The target was the HTH LytTR-type domain-containing protein from Clostridia.

Target sequence: MKLIVNQDLQIPETEITIRCACMDSRLERLINQIRQYAFSLTGYQEDKEYQLPLDQIFFMDTVDGKTFLYLEKEVYTCRDTLTSLEERLSRTSFTRISKSCLVNTSFLKSVRPLYNHRLEAILQNGEKLIITRNYIEPLKEKLKGANL

Starting binder, a 78-residue minibinder: MEEVKLSKFPFKHEFRIDLGNISFEMLVKIVEKIAKILDAAKLEVKYEEKDGKLYLIVDLKSKDGKEYTFIFTLRKKQ

Computed backbone of the complex, before any changes:
């Protein structure tokens, strides 16, 4: 029985140690997803500040120099640049899919080819994103061993 | 530097991730994600308390027979 109603106790200084006989791509994806629980980003909506768990962010883009964070149904602005976010999140499930977009690969539902050497990513919330030519191979490396 | 007796099998790879302060709800979500991504066929949970720390040990065998051990090192609030 889950006792969520009773308490939301914080457990300080939690560390996870993972042991295996050999490394595989499935474990690599898991490790990247676990790392997301250690992160939050500061987002803004109507001048109010929010701490957004990274594991709830579906994708990020930049429009006219502003960075936007997209949760399942909510959008926030972020003061970090997309380049800074890409670097900070390189060991998570996030990867760049175009000049203007990072996607959380833990939310990918499917990837299908388009004409002109592009792909379409469909996220679990139905969002559709374009993967441009130069970002296809990095995405494939991040998805190694995934069943898509 | 880690104690071998917390692991049930010989291992060649070990990874440590600091999660900081997490809720119990988050801990459950992490264990559920571990089971889903690794396609768990068998999952056993044990605990051991040593030197003021609680160790939650999750031993997992995937459907393809691979074995993994996850050790959550938890410090109680004082």
């Amino acid at each position: 029985m889950k006792l969520i109603v009773n308490q939301d106790l914080q457990i300080p200084e939690t560390e996870i140690t993972i042991r295996c006989a050999c490394m595989d791509s499935r474990l690599e994806r898991l490790i990247n997803q676990i790392r997301q629980y250690a992160f939050s980003l500061t987002g803004y909506q109507e001048d109010k500040e929010y701490q957004l768990p990274l594991d709830q962010i579906f994708f990020m883009d930049t429009v006219d120099g502003k960075t936007f964070l997209y949760l399942e149904k909510e959008v926030y602005t972020c003061r970090d640049t997309l380049t800074s976010l890409e670097e900070r999140l390189s060991r998570t499930s996030f990867t760049r899919i175009s000049k203007s977009c990072l996607v959380n690969t833990s939310f990918l539902k499917s990837v299908r080819p388009l004409y002109n050497h592009r792909l379409e990513a469909i996220l679990q919330n139905g969002e559709k994103l374009i993967i441009t030519r130069n970002y296809i191979e990095p995405l494939k490396e991040k998805l190694k061993g995934a069943n898509l | 530097m880690e104690e071998v007796k917390l692991s049930k099998f010989p291992f060649k790879h070990e990874f440590r991730i600091d999660l900081g302060n997490i809720s119990f709800e988050m801990l459950v979500k992490i264990v559920e994600k571990i089971a889903k991504i690794l396609d768990a066929a068998k999952l056993e949970v044990k605990y051991e308390e040593k030197d003021g720390k609680l160790y939650l040990i999750v031993d997992l065998k995937s459907k393809d027979g691979k074995e993994y051990t996850f050790i959550f090192t938890l410090r109680k609030k004082q």

All structures and effects on binding were computed, not measured.

The starting binder, the initial baseline, received D64->N, L74->V and K76->R. D64 had formed a salt bridge with target R26, L74 had packed against target I11 and T14, and K76 had made no stable contact. In the prediction, this variant looked like a worse binder than the baseline and was dropped. N64 lost the salt bridge, binder Y68 lost its hydrogen bond to R26, and V74 shifted from T14 to target P12. Weaker anchoring of R26 was a plausible cause.

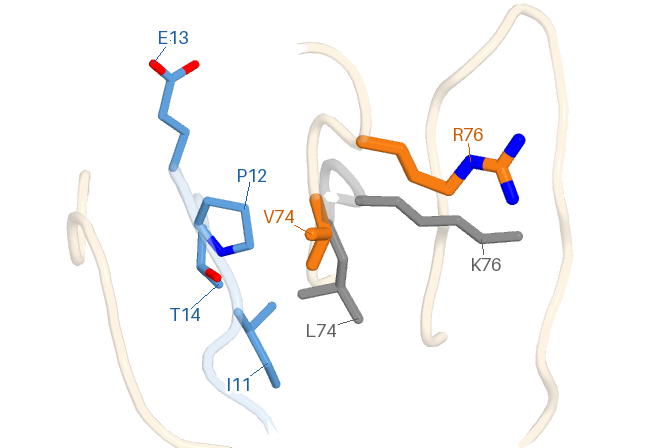
Binder L74->V and K76->R near target I11 to T14, with old side chains gray, new ones orange and target residues blue. Only one of the repeated predictions is pictured each time, with dashes for its possible hydrogen bonds; some don't hold up in repeat predictions, and the text doesn't count them.

H13->Q, V28->E and I30->Y were applied together. H13 had rested against target C20 and C22, I30 against target I34 and Y37, and V28 had no lasting partner. The swaps seemed to leave predicted affinity far lower and were discarded. Q13 kept its backbone hydrogen bond to C20 but stopped packing there, as did binder F9. Y30 kept the same neighbors, so the contacts only partly explained the drop.

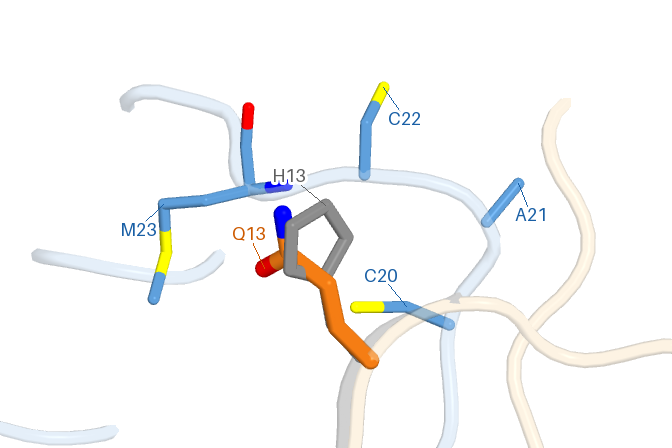
Binder H13->Q beside target C20 to M23, with the old binder overlaid on the new pose.

Another design combined S23->Q, at a loop position grazing target D8 to I11, with L38->I, at a helix position lying against target R26 and L30. It was computed to bind less strongly than the baseline, which stayed in place. Q23 remained peripheral, while I38 traded packing on R26 for a backbone hydrogen bond. The β-branched isoleucine may have fitted this helical site less well.

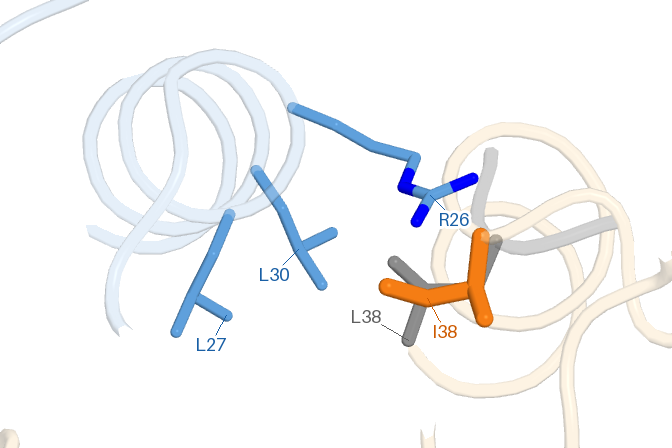
Binder L38->I with target R26, L27 and L30.

E14->G, R16->Y and K29->A followed. E14 had formed a salt bridge with target R19, R16 had lain across target E15 and T17, and K29 had brushed target Y37. The swaps rendered the binder far less potent in the prediction and were rejected. No reliable bound arrangement emerged. Glycine removes the charge and favors strands poorly, so it may have unsettled the binder's first strand, which paired with the target's.

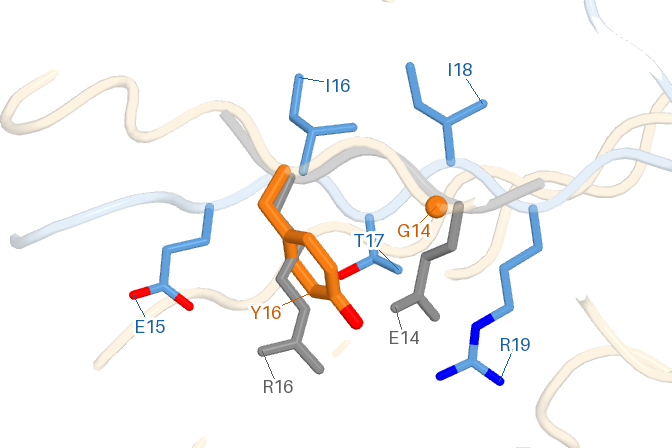
Binder R16->Y and E14->G along target E15 to R19.

In the design with D18->H, Y68->E and T73->Y, the main side chain affected was Y68, which had packed on target C20 and L27 and hydrogen-bonded to target D24 and R26. D18 had been marginal, and T73 had paired with the backbone of target E15. With these swaps, affinity was expected to fall, and none was kept. E68 formed a salt bridge with R26 but lost the bond to D24, while the other two positions kept their contacts. The new charge pair probably could not replace a ring offering both bulk and a hydroxyl.

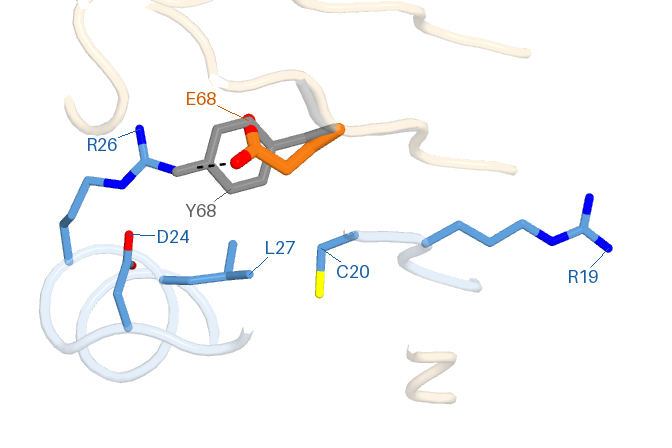
Binder Y68->E among target R19, C20, D24, R26 and L27.

L6->W, I17->K and K66->Y were tested jointly. L6 had skimmed target R19, I17 had packed against target I16 and I34, and K66 had formed a salt bridge with target D24. As modelled, the variant looked like a far worse binder, and the baseline stood. K17 retained only its backbone bond, Y66 lost the salt bridge, and W6 stayed marginal. Placing a charge against a hydrophobic patch was likely costly, though not separable from the loss at D24.

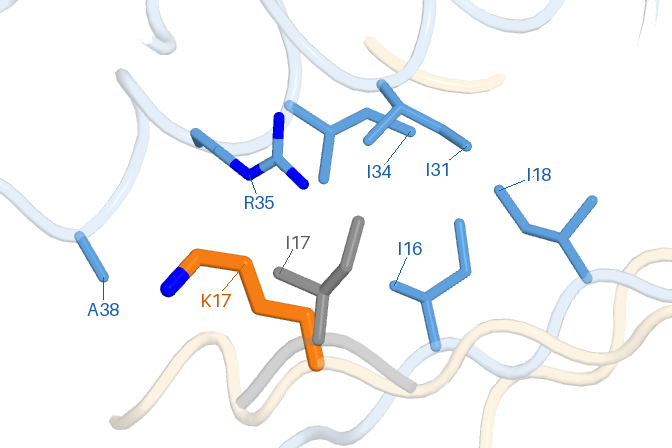
Binder I17->K facing target I16, I18, I31, I34, R35 and A38.

R16->Y was then paired with E25->H. R16 had contacted target E15 and T17, and E25 had sat near the like-charged target D8. The pair seemed to leave predicted affinity about where it was and was not adopted. Y16 packed on T17 alone, and H25 made a backbone hydrogen bond to D8. Tyrosine thus appeared tolerable at 16, pointing toward E14->G as the likelier source of the earlier large drop.

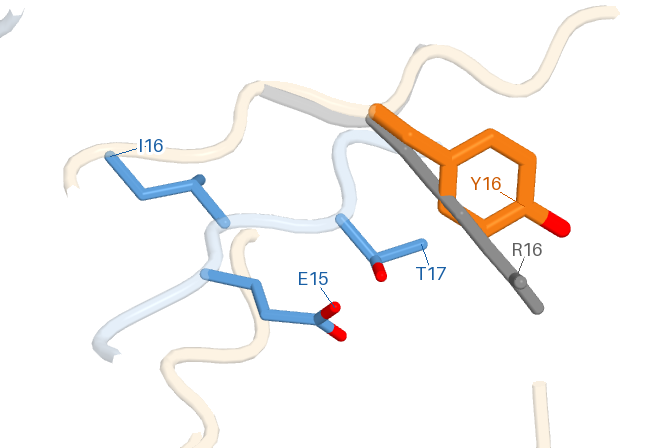
Binder R16->Y over target E15, I16 and T17.

F15->I and I17->L altered the hydrophobic face of the first strand, where F15 had met target I18, M23 and I31, and I17 had met target I16 and I34. The variant was predicted to bind about as strongly as the baseline, which was retained. I15 kept the same partners, and L17 additionally reached target I31 and R35. These sites seemed to need nonpolar bulk more than one exact shape.

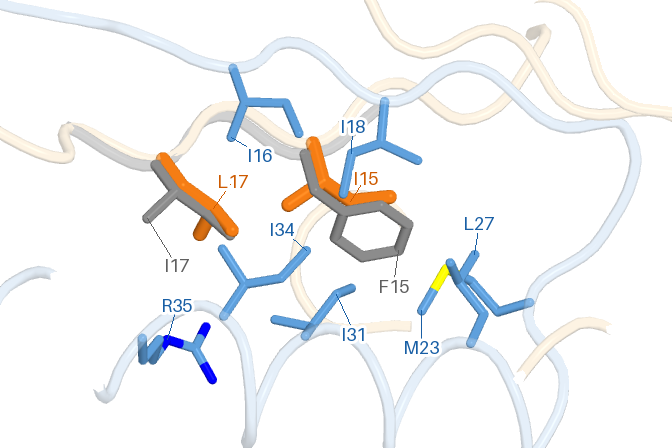
Binder I17->L and F15->I against target I16, I18, M23, I31, I34 and R35.

K12->Y, E14->D and I37->L came next. K12 had paired with the backbone of target C20, E14 had engaged target T17 and R19, and I37 had packed on target R26 and L30. The model suggested a less potent binder, and the swaps were set aside. D14 kept the salt bridge but no longer packed along R19, Y12 lay against R19 without the C20 bond, and L37 kept its neighbors. Frayed strand pairing or aspartate's shorter reach could have been responsible.

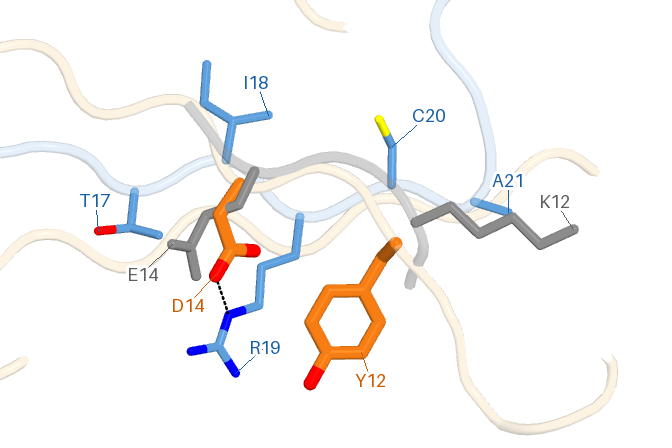
Binder E14->D and K12->Y along target T17 to A21.

A further design carried S7->I, R16->Y and L19->F. S7 had only grazed target R19, R16 had covered target E15 and T17, and L19 had nestled against target T14 and I16. Predicted affinity fell sharply, so the baseline was unchanged. The complex could not be modelled with confidence. Because Y16 had been tolerated in another design, crowding by the larger ring at 19 was a reasonable but unproven explanation.

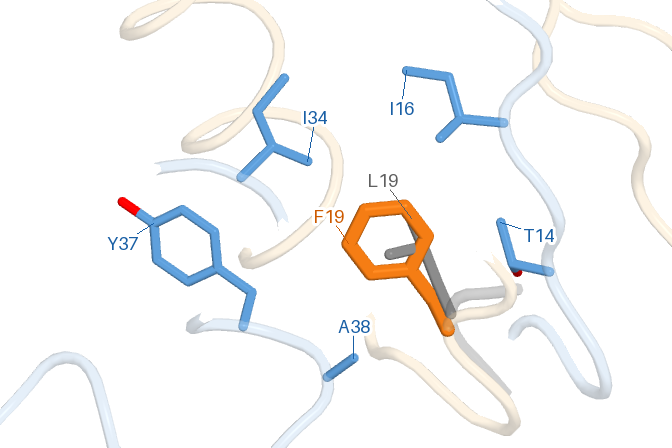
Binder L19->F near target T14, I16, I34, Y37 and A38.

F11->Y and M26->K changed residues that had packed against target R19 and C20, and against target Y37, respectively. This variant looked like a better binder in the prediction and became the baseline. Both residues kept their packing, while Y11 added a hydrogen bond to R19 and K26 a salt bridge with target D55. Adding polar groups without giving up nonpolar contact probably helped, although neither swap was tested alone.

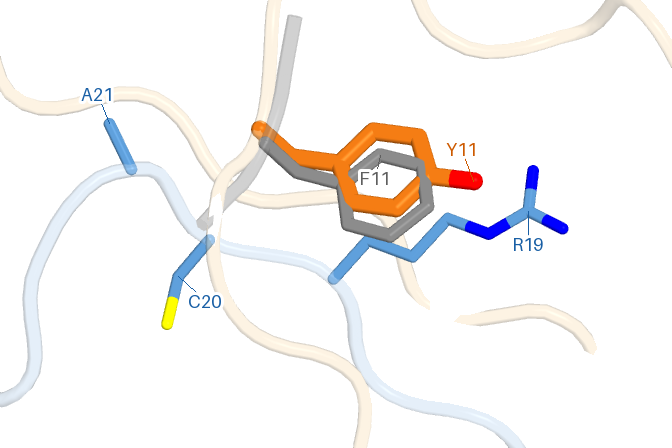
Binder F11->Y beside target R19, C20 and A21.

The new baseline received E3->R, R16->L and I17->P. E3 had lightly touched target R19, R16 had lain on target E15 and T17, and I17 had paired with the backbone of target I16 while packing on I16, I34 and R35. These swaps seemed to leave computed affinity far lower and were discarded. P17 lost the backbone bond and nearly all packing, L16 shifted onto I16, and R3 had no stable partner. Proline lacks an amide hydrogen and likely broke the strand pairing.

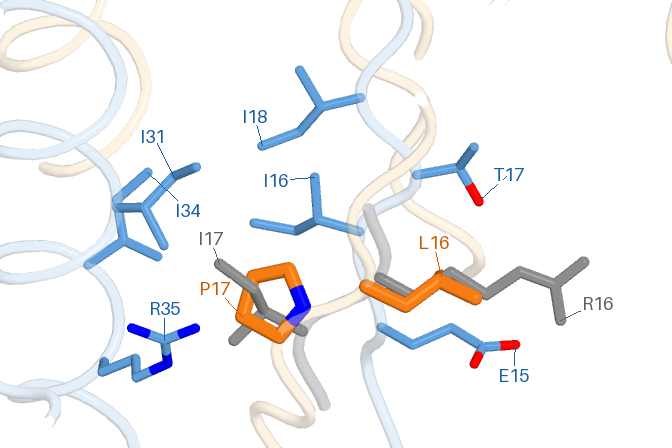
Binder I17->P and R16->L near target E15 to I18, I31, I34 and R35.

I22->W, F24->M and I71->V were combined. I22 and F24 had made backbone bonds to target I11 and L9 and packed on target T14 and I11, respectively, while I71 had packed on target R19. Binding was predicted to be far weaker, and the design was dropped. W22 and M24 lost those backbone bonds, V71 no longer reached R19, and binder K26 lost target Y37 and D55. The bulky tryptophan may have displaced the loop and the start of the helix.

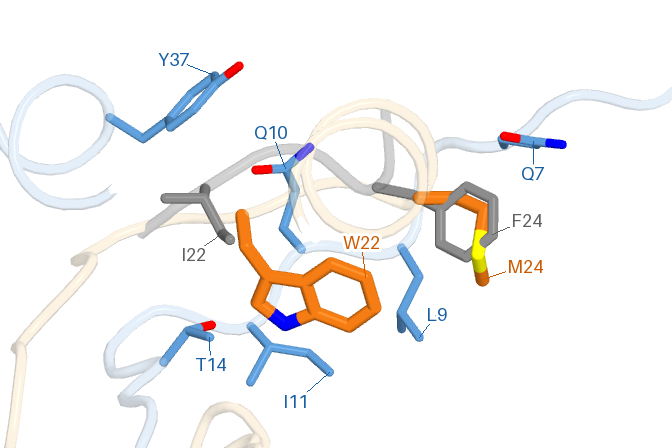
Binder I22->W and F24->M near target Q7, L9 to I11, T14 and Y37.

Another design introduced R16->K, K53->F and T73->R. R16 had packed on target E15 and T17, K53 had lacked a stable contact, and T73 had bonded only to the E15 backbone. The swaps were predicted to make the binder more potent, and all were carried into the baseline. K16 formed a salt bridge with E15 and a hydrogen bond to T17. F53 packed on target E13, and R73 bonded to the E13 backbone and lay along E15. Fuller engagement of this acidic edge probably accounted for the gain, though no single swap could be credited.

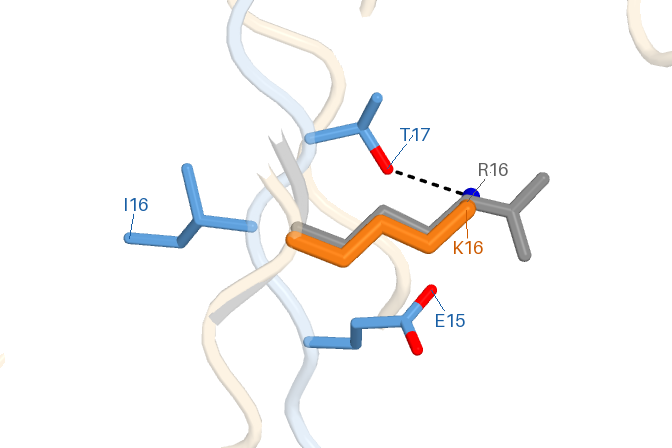
Binder R16->K with target E15, I16 and T17.

I17->L was revisited alongside R75->V. I17 had packed on target I34 and R35, while R75 had made a salt bridge with target E13 and a backbone bond to target P12. With this pair, affinity was expected to fall, and the baseline held. L17 packed on target I31 and I34, V75 kept only packing on P12, and binder K16 lost its salt bridge. Since leucine had been tolerated earlier, losing the arginine was the likelier cause.

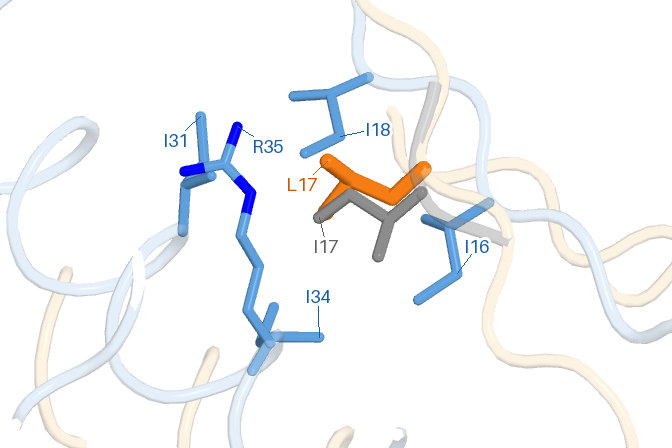
Binder I17->L facing target I16, I18, I31, I34 and R35.

E14->R, L27->K and Y68->F were applied together. E14 had paired with target R19, L27 had brushed target I11, and Y68 had hydrogen-bonded to target D24 and R26. The modelled variant looked like a worse binder and was rejected. R14 placed a positive charge beside R19, F68 lost its hydrogen bonds, and K27 packed on target T14. Charge repulsion and the missing hydroxyl could both have contributed.

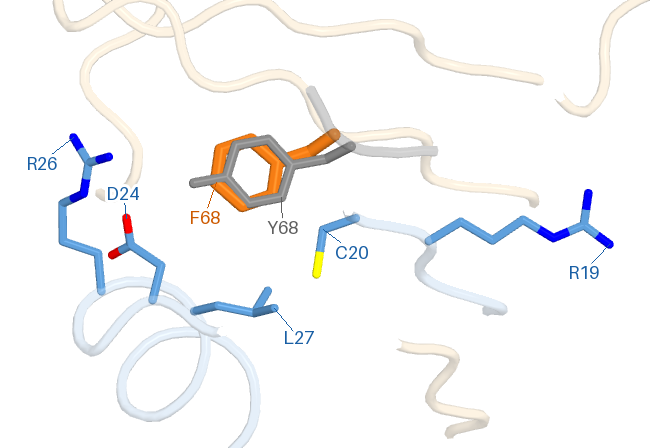
Binder Y68->F among target R19, C20, D24, R26 and L27.

I17->Q and I34->V replaced binder residues that had packed on target I34 and R35, and on target L30, respectively. Predicted affinity appeared lower, and neither swap was kept. Q17 held its backbone bond and contacted target I34 and A38, V34 still touched L30, and binder K16 lost its salt bridge. A polar amide and a smaller side chain probably suited this hydrophobic surface less well.

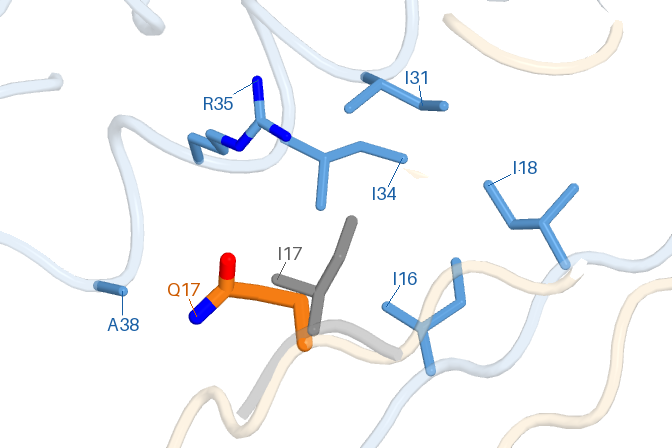
Binder I17->Q facing target I16, I18, I31, I34, R35 and A38.

The best design overall carried F11->Y, R16->K, M26->K, K53->F and T73->R. It was predicted to bind far better than the starting binder, with a confidently modelled interface, although the hydrogen bond from binder Y11 to target R19 did not persist.

Final binder: MEEVKLSKFPYKHEFKIDLGNISFEKLVKIVEKIAKILDAAKLEVKYEEKDGFLYLIVDLKSKDGKEYTFIFRLRKKQ

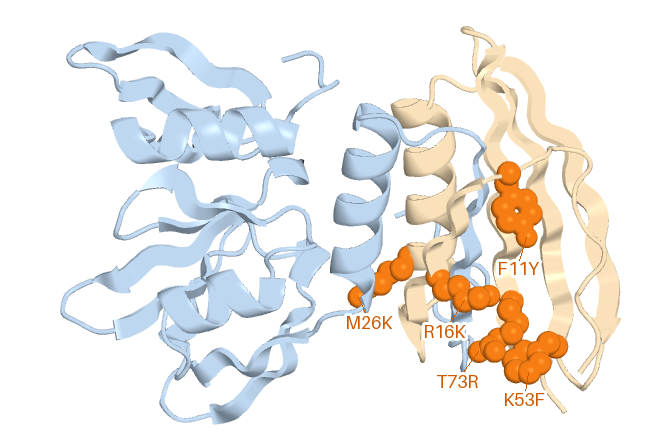
The final complex, with the target pale blue, the binder pale orange and side chains that differ from the start as orange spheres.

Although swaps were only tested in groups, the predictions favored a consistent pattern. Binder residues 12 to 24 and 69 to 75 carried the backbone pairing with the target, which argued against glycine at 14, proline at 17 and large rings at 19 or 22. The hydrophobic surface around target I16, I18, L30, I31 and I34 favored nonpolar side chains at binder 15, 17, 30, 34, 38, 70 and 72. Isoleucine at 15 with leucine at 17 was tolerated, whereas designs with a polar or charged residue at 17 fared worse.

Around that core, the predictions favored complementary charges and hydrogen bonds: binder E14 for target R19, K26 for D55, and D64, K66 and Y68 for the D24 and R26 pair. The acidic edge at target E13 and E15 was best served by binder K16, R73 and R75, with F53 packed alongside. Designs that removed these salt bridges, set a positive charge beside R19 or replaced the tyrosine at 68 were all predicted to bind less well.